Engineer: The target is a DUF1788 domain-containing protein from Fusobacteriaceae.

Target sequence: MVKIMKDRFKELIKKIKSDEFYNNRGLANEVPFYIFDYNPKYELEIRDFVKNKLLPSLEDNERLKAVEIDIFELLLESMRNDNILDMAFEIEEKKGAKFLYEKLKKSFNTEIIMKYISQKTKEQNFLILTGVGKIFPIVRTHTILNNLQNIFDHTKVLLFFPGEYTSTDLRLFGFEDNNYYRAFKI

Starting binder: MEKKSRLELAIVIENFIASAPGLSEEDFELALAIIRANISQILDKFKKSLSSAEIKKILKKVVDDAVKRLKKMPGRGEEAAKRLKEIADKFLSQ

Analyst: Every structure and every effect, whether positive, negative or neutral, is a computed estimate rather than a measurement.

Engineer: What does N38R do, in the binder's second helix?

Analyst: Its predicted effect is strongly negative. The starting asparagine hydrogen-bonds to target R47 and the backbone of G133. The mutant cannot be placed reliably on the target, so its contacts are unknown, but a long, positively charged side chain plausibly fits poorly beside R47.

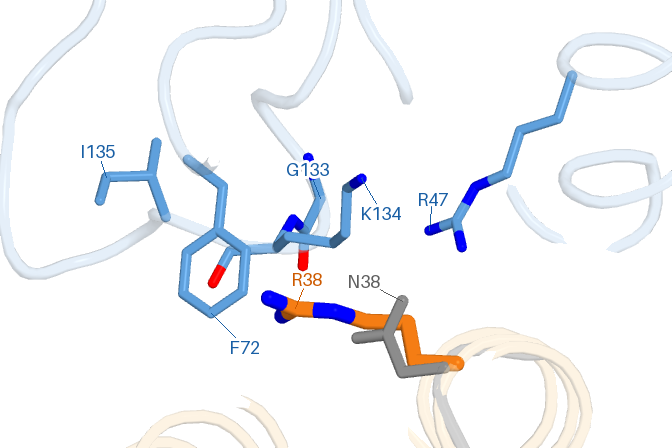
N38R laid onto the starting pose, with the old side chain gray, the new one orange, and target residues including R47, G133 and K134 blue. These views use one predicted model apiece and draw its polar contacts as dashes; a bond that most other predictions lack is treated as absent in the text.

Engineer: And N15D/A33L, in the first and second helices?

Analyst: The predicted effect is negative, by a wide margin. Binder N15 hydrogen-bonds to target Y101 and the backbone of K134 and F136. Aspartate keeps only the Y101 bond, and the pose shifts. Position 33 touches target K41 either way, so losing the amide is the likelier cause, though the pair doesn't separate them.

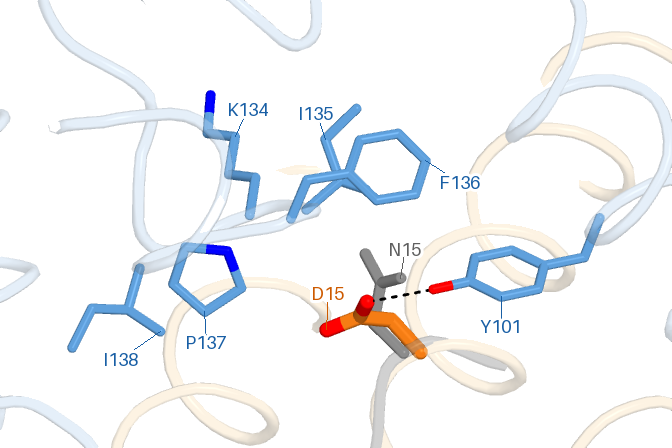
N15D with target Y101, K134, F136 and P137.

Engineer: What about K3Q/K4M, at the start of the first helix?

Analyst: That has a large positive predicted effect and becomes the best design so far. Position 3 still touches target F89 but gives up a salt bridge to D86. Binder K4 paired with target E73 but sat near the like charge of R80; methionine keeps the L76 contact and adds L85 and F89. An uncharged side chain may suit that greasy patch better. Binder R6 also gains a salt bridge to target E92.

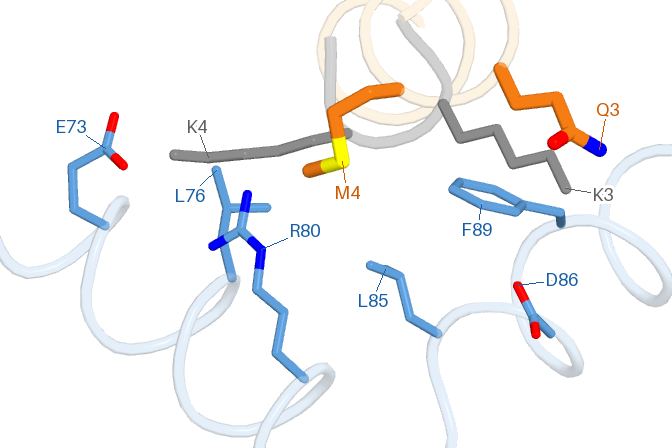
K3Q/K4M with target E73, L76, R80, L85, D86 and F89.

Engineer: Carrying those forward, what happens with I11W/N38Y, one in each of those helices?

Analyst: The prediction is strongly negative. Binder I11 nestles against target F72, L75 and L104; tryptophan leaves L75 and reaches Y101, F108 and I138. Tyrosine at 38 bonds to the backbone of target K134 but loses the bonds to R47 and G133. Either mutation could be responsible.

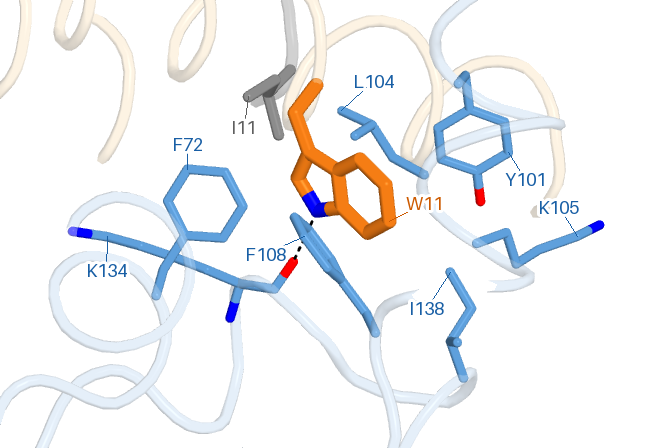
I11W among target F72, Y101, L104, F108 and I138.

Engineer: How does E8L/A10V fare, in the first helix?

Analyst: It has a large negative predicted effect. Leucine at 8 keeps glutamate's contacts with target F72 and L76 while removing a like charge near E73, and valine at 10 firms up a faint contact with target A97. Elsewhere, binder M4 loses target F89 and binder E14 loses target K98. The local contacts don't explain the drop.

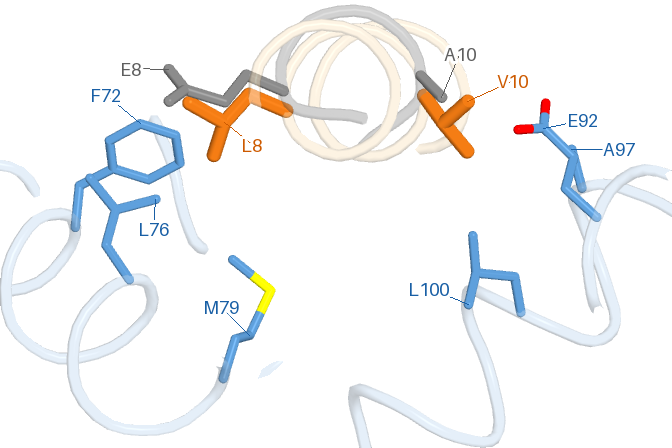
E8L/A10V with target F72, L76, E92 and A97.

Engineer: What about N15L/A37E?

Analyst: Strongly negative, in the prediction. Leucine at 15 touches target F136 but cannot make asparagine's hydrogen bonds. In the second helix, binder A37 lay against target E43 and L44; glutamate keeps only E43, putting two acids together. Both changes could plausibly hurt.

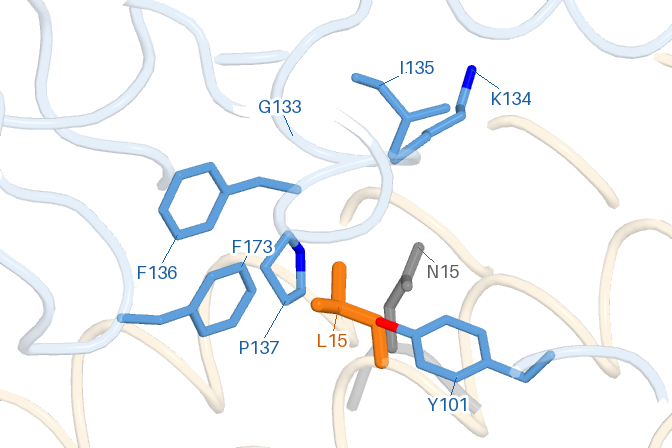
N15L beside target Y101, K134, F136 and P137.

Engineer: And I11M by itself?

Analyst: The predicted effect is strongly negative. Methionine keeps target F72 and L104, loses L75, and adds A97, L100 and Y101. Meanwhile binder M4 loses target F89, and binder R6 its salt bridge to E92. As with tryptophan, reaching further brings no evident benefit, which suggests the site prefers isoleucine's compact, branched shape.

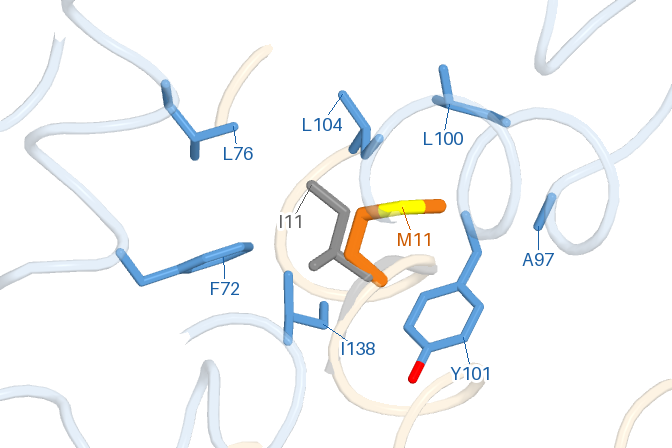
I11M among target F72, A97, L100, Y101 and L104.

Engineer: What if Q3K restores the starting lysine?

Analyst: The predicted effect is neutral, so Q3 stays. Either side chain rests on target F89. This mutant differs from the start only by K4M, which points to position 4 as the source of the earlier gain.

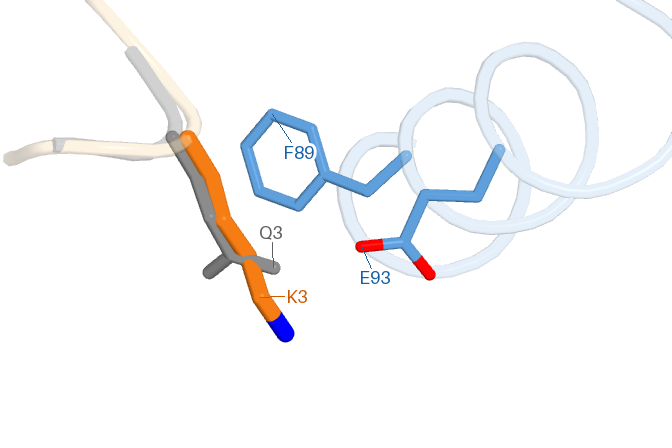
Q3K with target F89 and E93.

Engineer: Then what does M4L do?

Analyst: It makes essentially no predicted difference, and M4 stays. Methionine lies against target L76, L85 and F89, whereas leucine only grazes L76, R80 and F89. Since looser packing does about as well, the benefit at position 4 may come mostly from removing lysine near target R80.

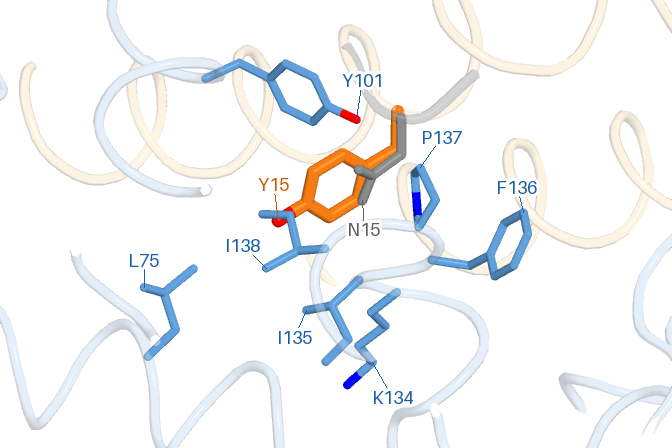
M4L with target L76, R80, L85 and F89.

Engineer: How about N15Y/D27N, spanning the first two helices?

Analyst: A large negative effect is predicted. Tyrosine at 15 merely brushes target Y101 and F136, with none of asparagine's hydrogen bonds. Position 27 stays on target F173, its backbone hydrogen bond moving from G174 to F173. The heavier contact loss makes position 15 the main suspect.

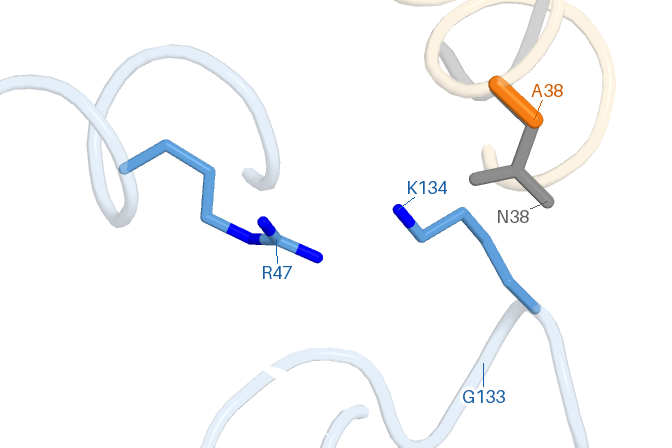
N15Y near target Y101, K134, F136 and P137.

Engineer: What comes of N38A?

Analyst: The predicted effect is strongly negative. Alanine still touches target K134 but cannot bond to R47 or the G133 backbone. With a small replacement faring badly alongside the bulky ones, crowding alone is an unlikely explanation; asparagine's particular hydrogen bonds seem to matter.

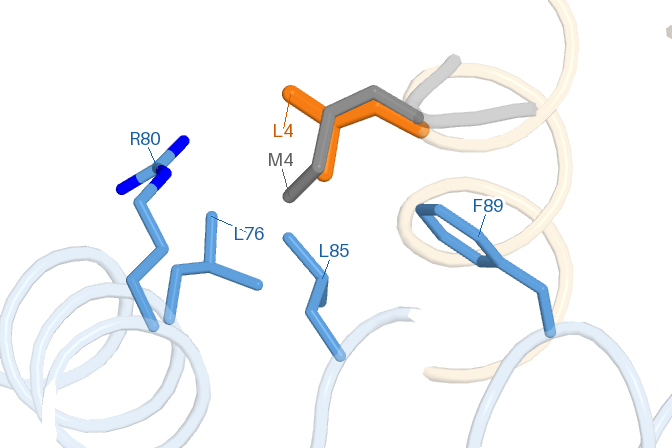
N38A with target R47, G133 and K134.

Engineer: And A18M/K45V, in the first and second helices?

Analyst: That pair is predicted to be strongly negative. Methionine at 18 turns a glancing contact with target Y101 into a fuller one, but valine at 45 gives up lysine's salt bridge to target E73 and makes no steady contact. Binder R6 also loses its bridge to target E92. The lost charge pairs may outweigh the packing, though neither mutation is isolated.

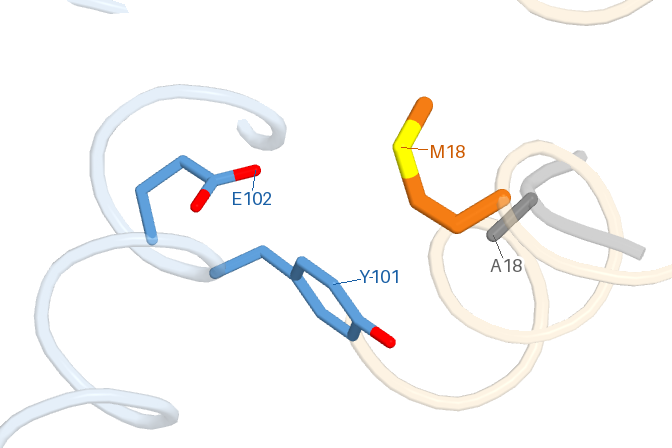
A18M beside target Y101 and E102.

Engineer: What does S19I do, in the first helix?

Analyst: Its predicted effect is positive, making this the best design so far. Serine hardly reached target F173, while isoleucine settles against F136, P137, F173 and F175. It probably helps by covering a hydrophobic, largely aromatic patch that a small polar residue left open.

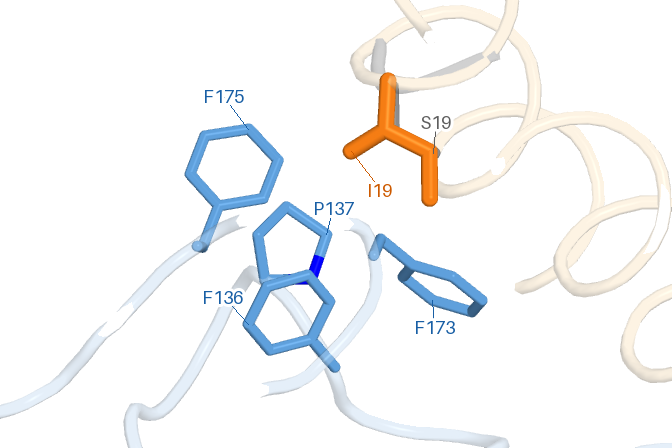
S19I with target F136, P137, F173 and F175.

Engineer: With I19 carried forward, what about D27P?

Analyst: The prediction is neutral, and D27 stays. Proline keeps the contact with target F173 but drops aspartate's salt bridge to R171 and its bond to the G174 backbone. Those polar links appear dispensable, or are offset by new packing, such as binder L23 on target F175.

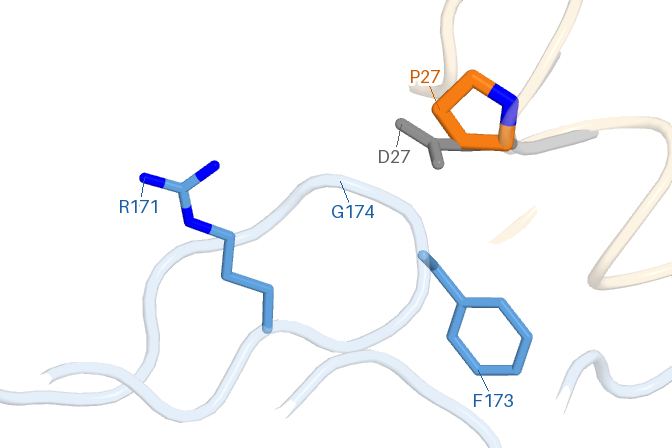
D27P with target R171, F173 and G174.

Engineer: How does I11W/I19F compare?

Analyst: Its predicted effect is negative. Tryptophan again loses target L75 while spreading to residues such as Y101, F108 and I138. Phenylalanine at 19 retains only target P137, losing F136, F173 and F175. Both rings may be too bulky for their sites, but their shares can't be separated.

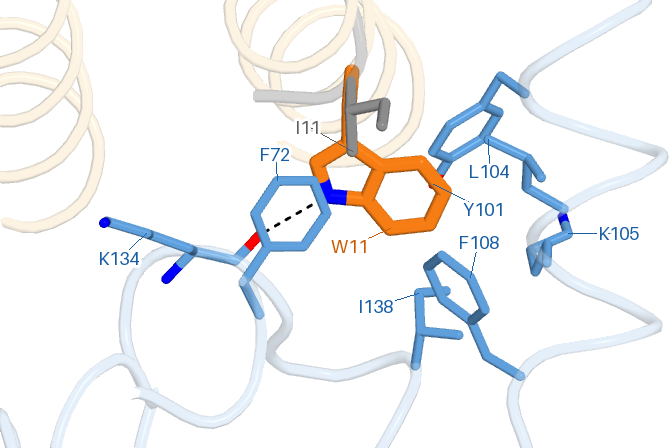
I11W with target F72, Y101, L104, K105, F108 and I138.

Engineer: And L30D/G77P, in the second and fourth helices?

Analyst: No appreciable change is predicted, so neither is kept. Aspartate at 30 touches target P40 and F173 as leucine did, suggesting a tolerant position. Binder residue 77 has no stable target contact as either glycine or proline.

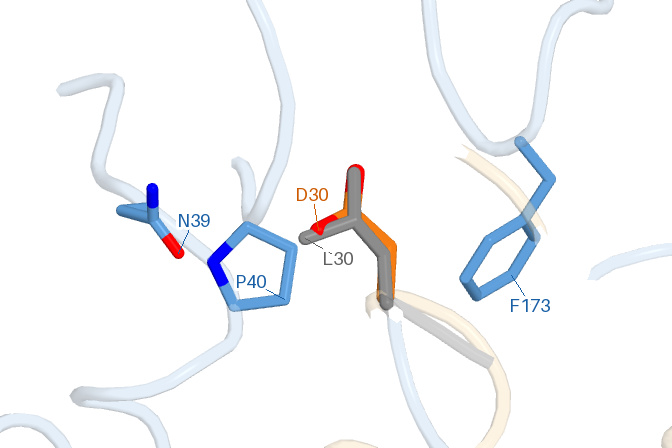
L30D with target N39, P40 and F173.

Engineer: What is the effect of Q3L/I19A?

Analyst: It is predicted to be strongly negative. Leucine at 3 keeps target F89 and adds L85, but alanine at 19 loses the whole patch around target F136 and F173. That loss is the likelier cause, given what S19I did alone, although Q3L may contribute.

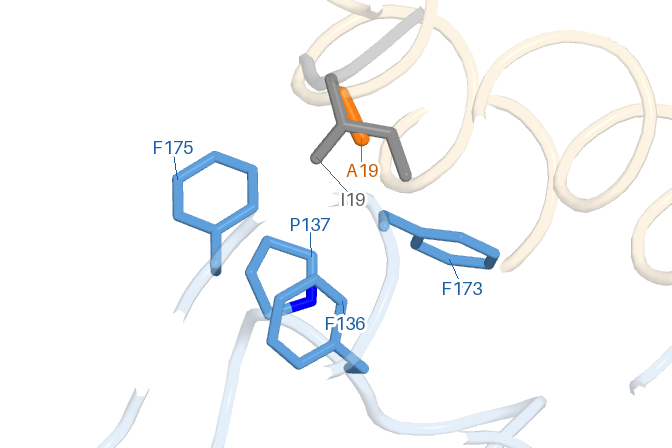
I19A with target F136, P137, F173 and F175.

Engineer: What about N15L/R69V, in the first and third helices?

Analyst: The predicted effect is negative. Leucine at 15 contacts target Y101, I135, F136 and I138, but asparagine's hydrogen bonds are gone. Binder R69 only skimmed target A97 and K98, and valine makes no steady contact. This again suggests that packing cannot replace the amide at 15, though that position is never mutated alone.

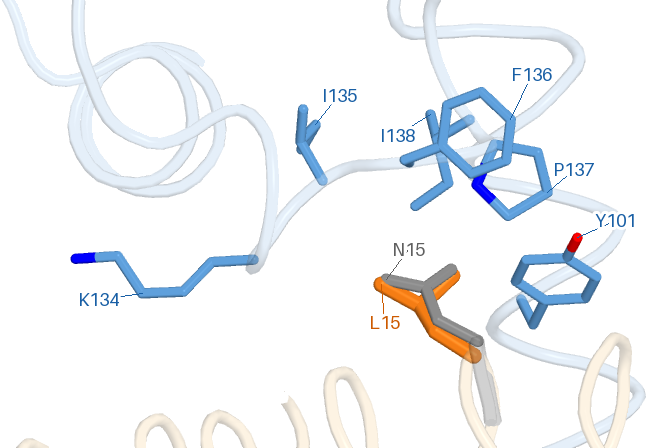
N15L among target Y101, I135, F136 and I138.

Engineer: Which design is best overall?

Analyst: The K3Q/K4M/S19I mutant, with a strongly positive predicted effect relative to the start and a confidently modelled interface.

Its sequence: MEQMSRLELAIVIENFIAIAPGLSEEDFELALAIIRANISQILDKFKKSLSSAEIKKILKKVVDDAVKRLKKMPGRGEEAAKRLKEIADKFLSQ

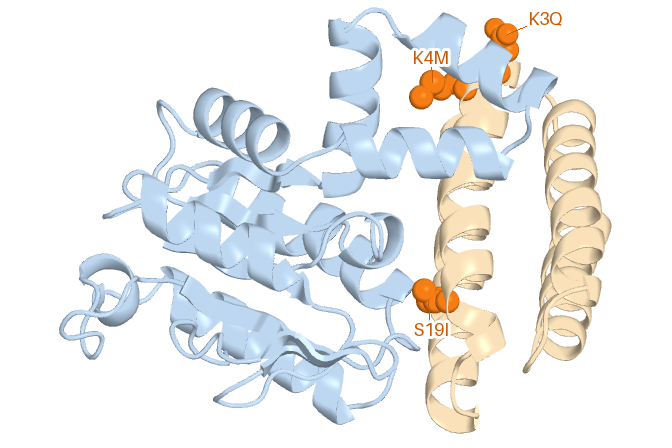
The whole final complex, with the target pale blue, the binder pale orange and the K3Q/K4M/S19I side chains as orange spheres.

Engineer: So what does this target want from a binder?

Analyst: The predictions favor two helices combining precise hydrogen bonds with well-fitted hydrophobic side chains. They favor asparagine at binder position 38, bonding to target R47 and the G133 backbone, and probably at 15, bonding to target Y101 and the K134 and F136 backbone. Isoleucine is preferred at binder 11, against target F72, L75 and L104, and at 19, against target F136, P137, F173 and F175. At binder 4, near target L76 and R80, methionine and leucine serve about equally.

They disfavor lysine at binder 4, longer or bulkier residues at 11, and replacing either asparagine. Paired mutations also caution against alanine or phenylalanine at 19, E8L/A10V and A18M/K45V. Binder positions 3, 27, 30 and 77 tolerate at least some change. Extra contacts alone are a poor guide to predicted binding, especially when existing ones are lost in exchange.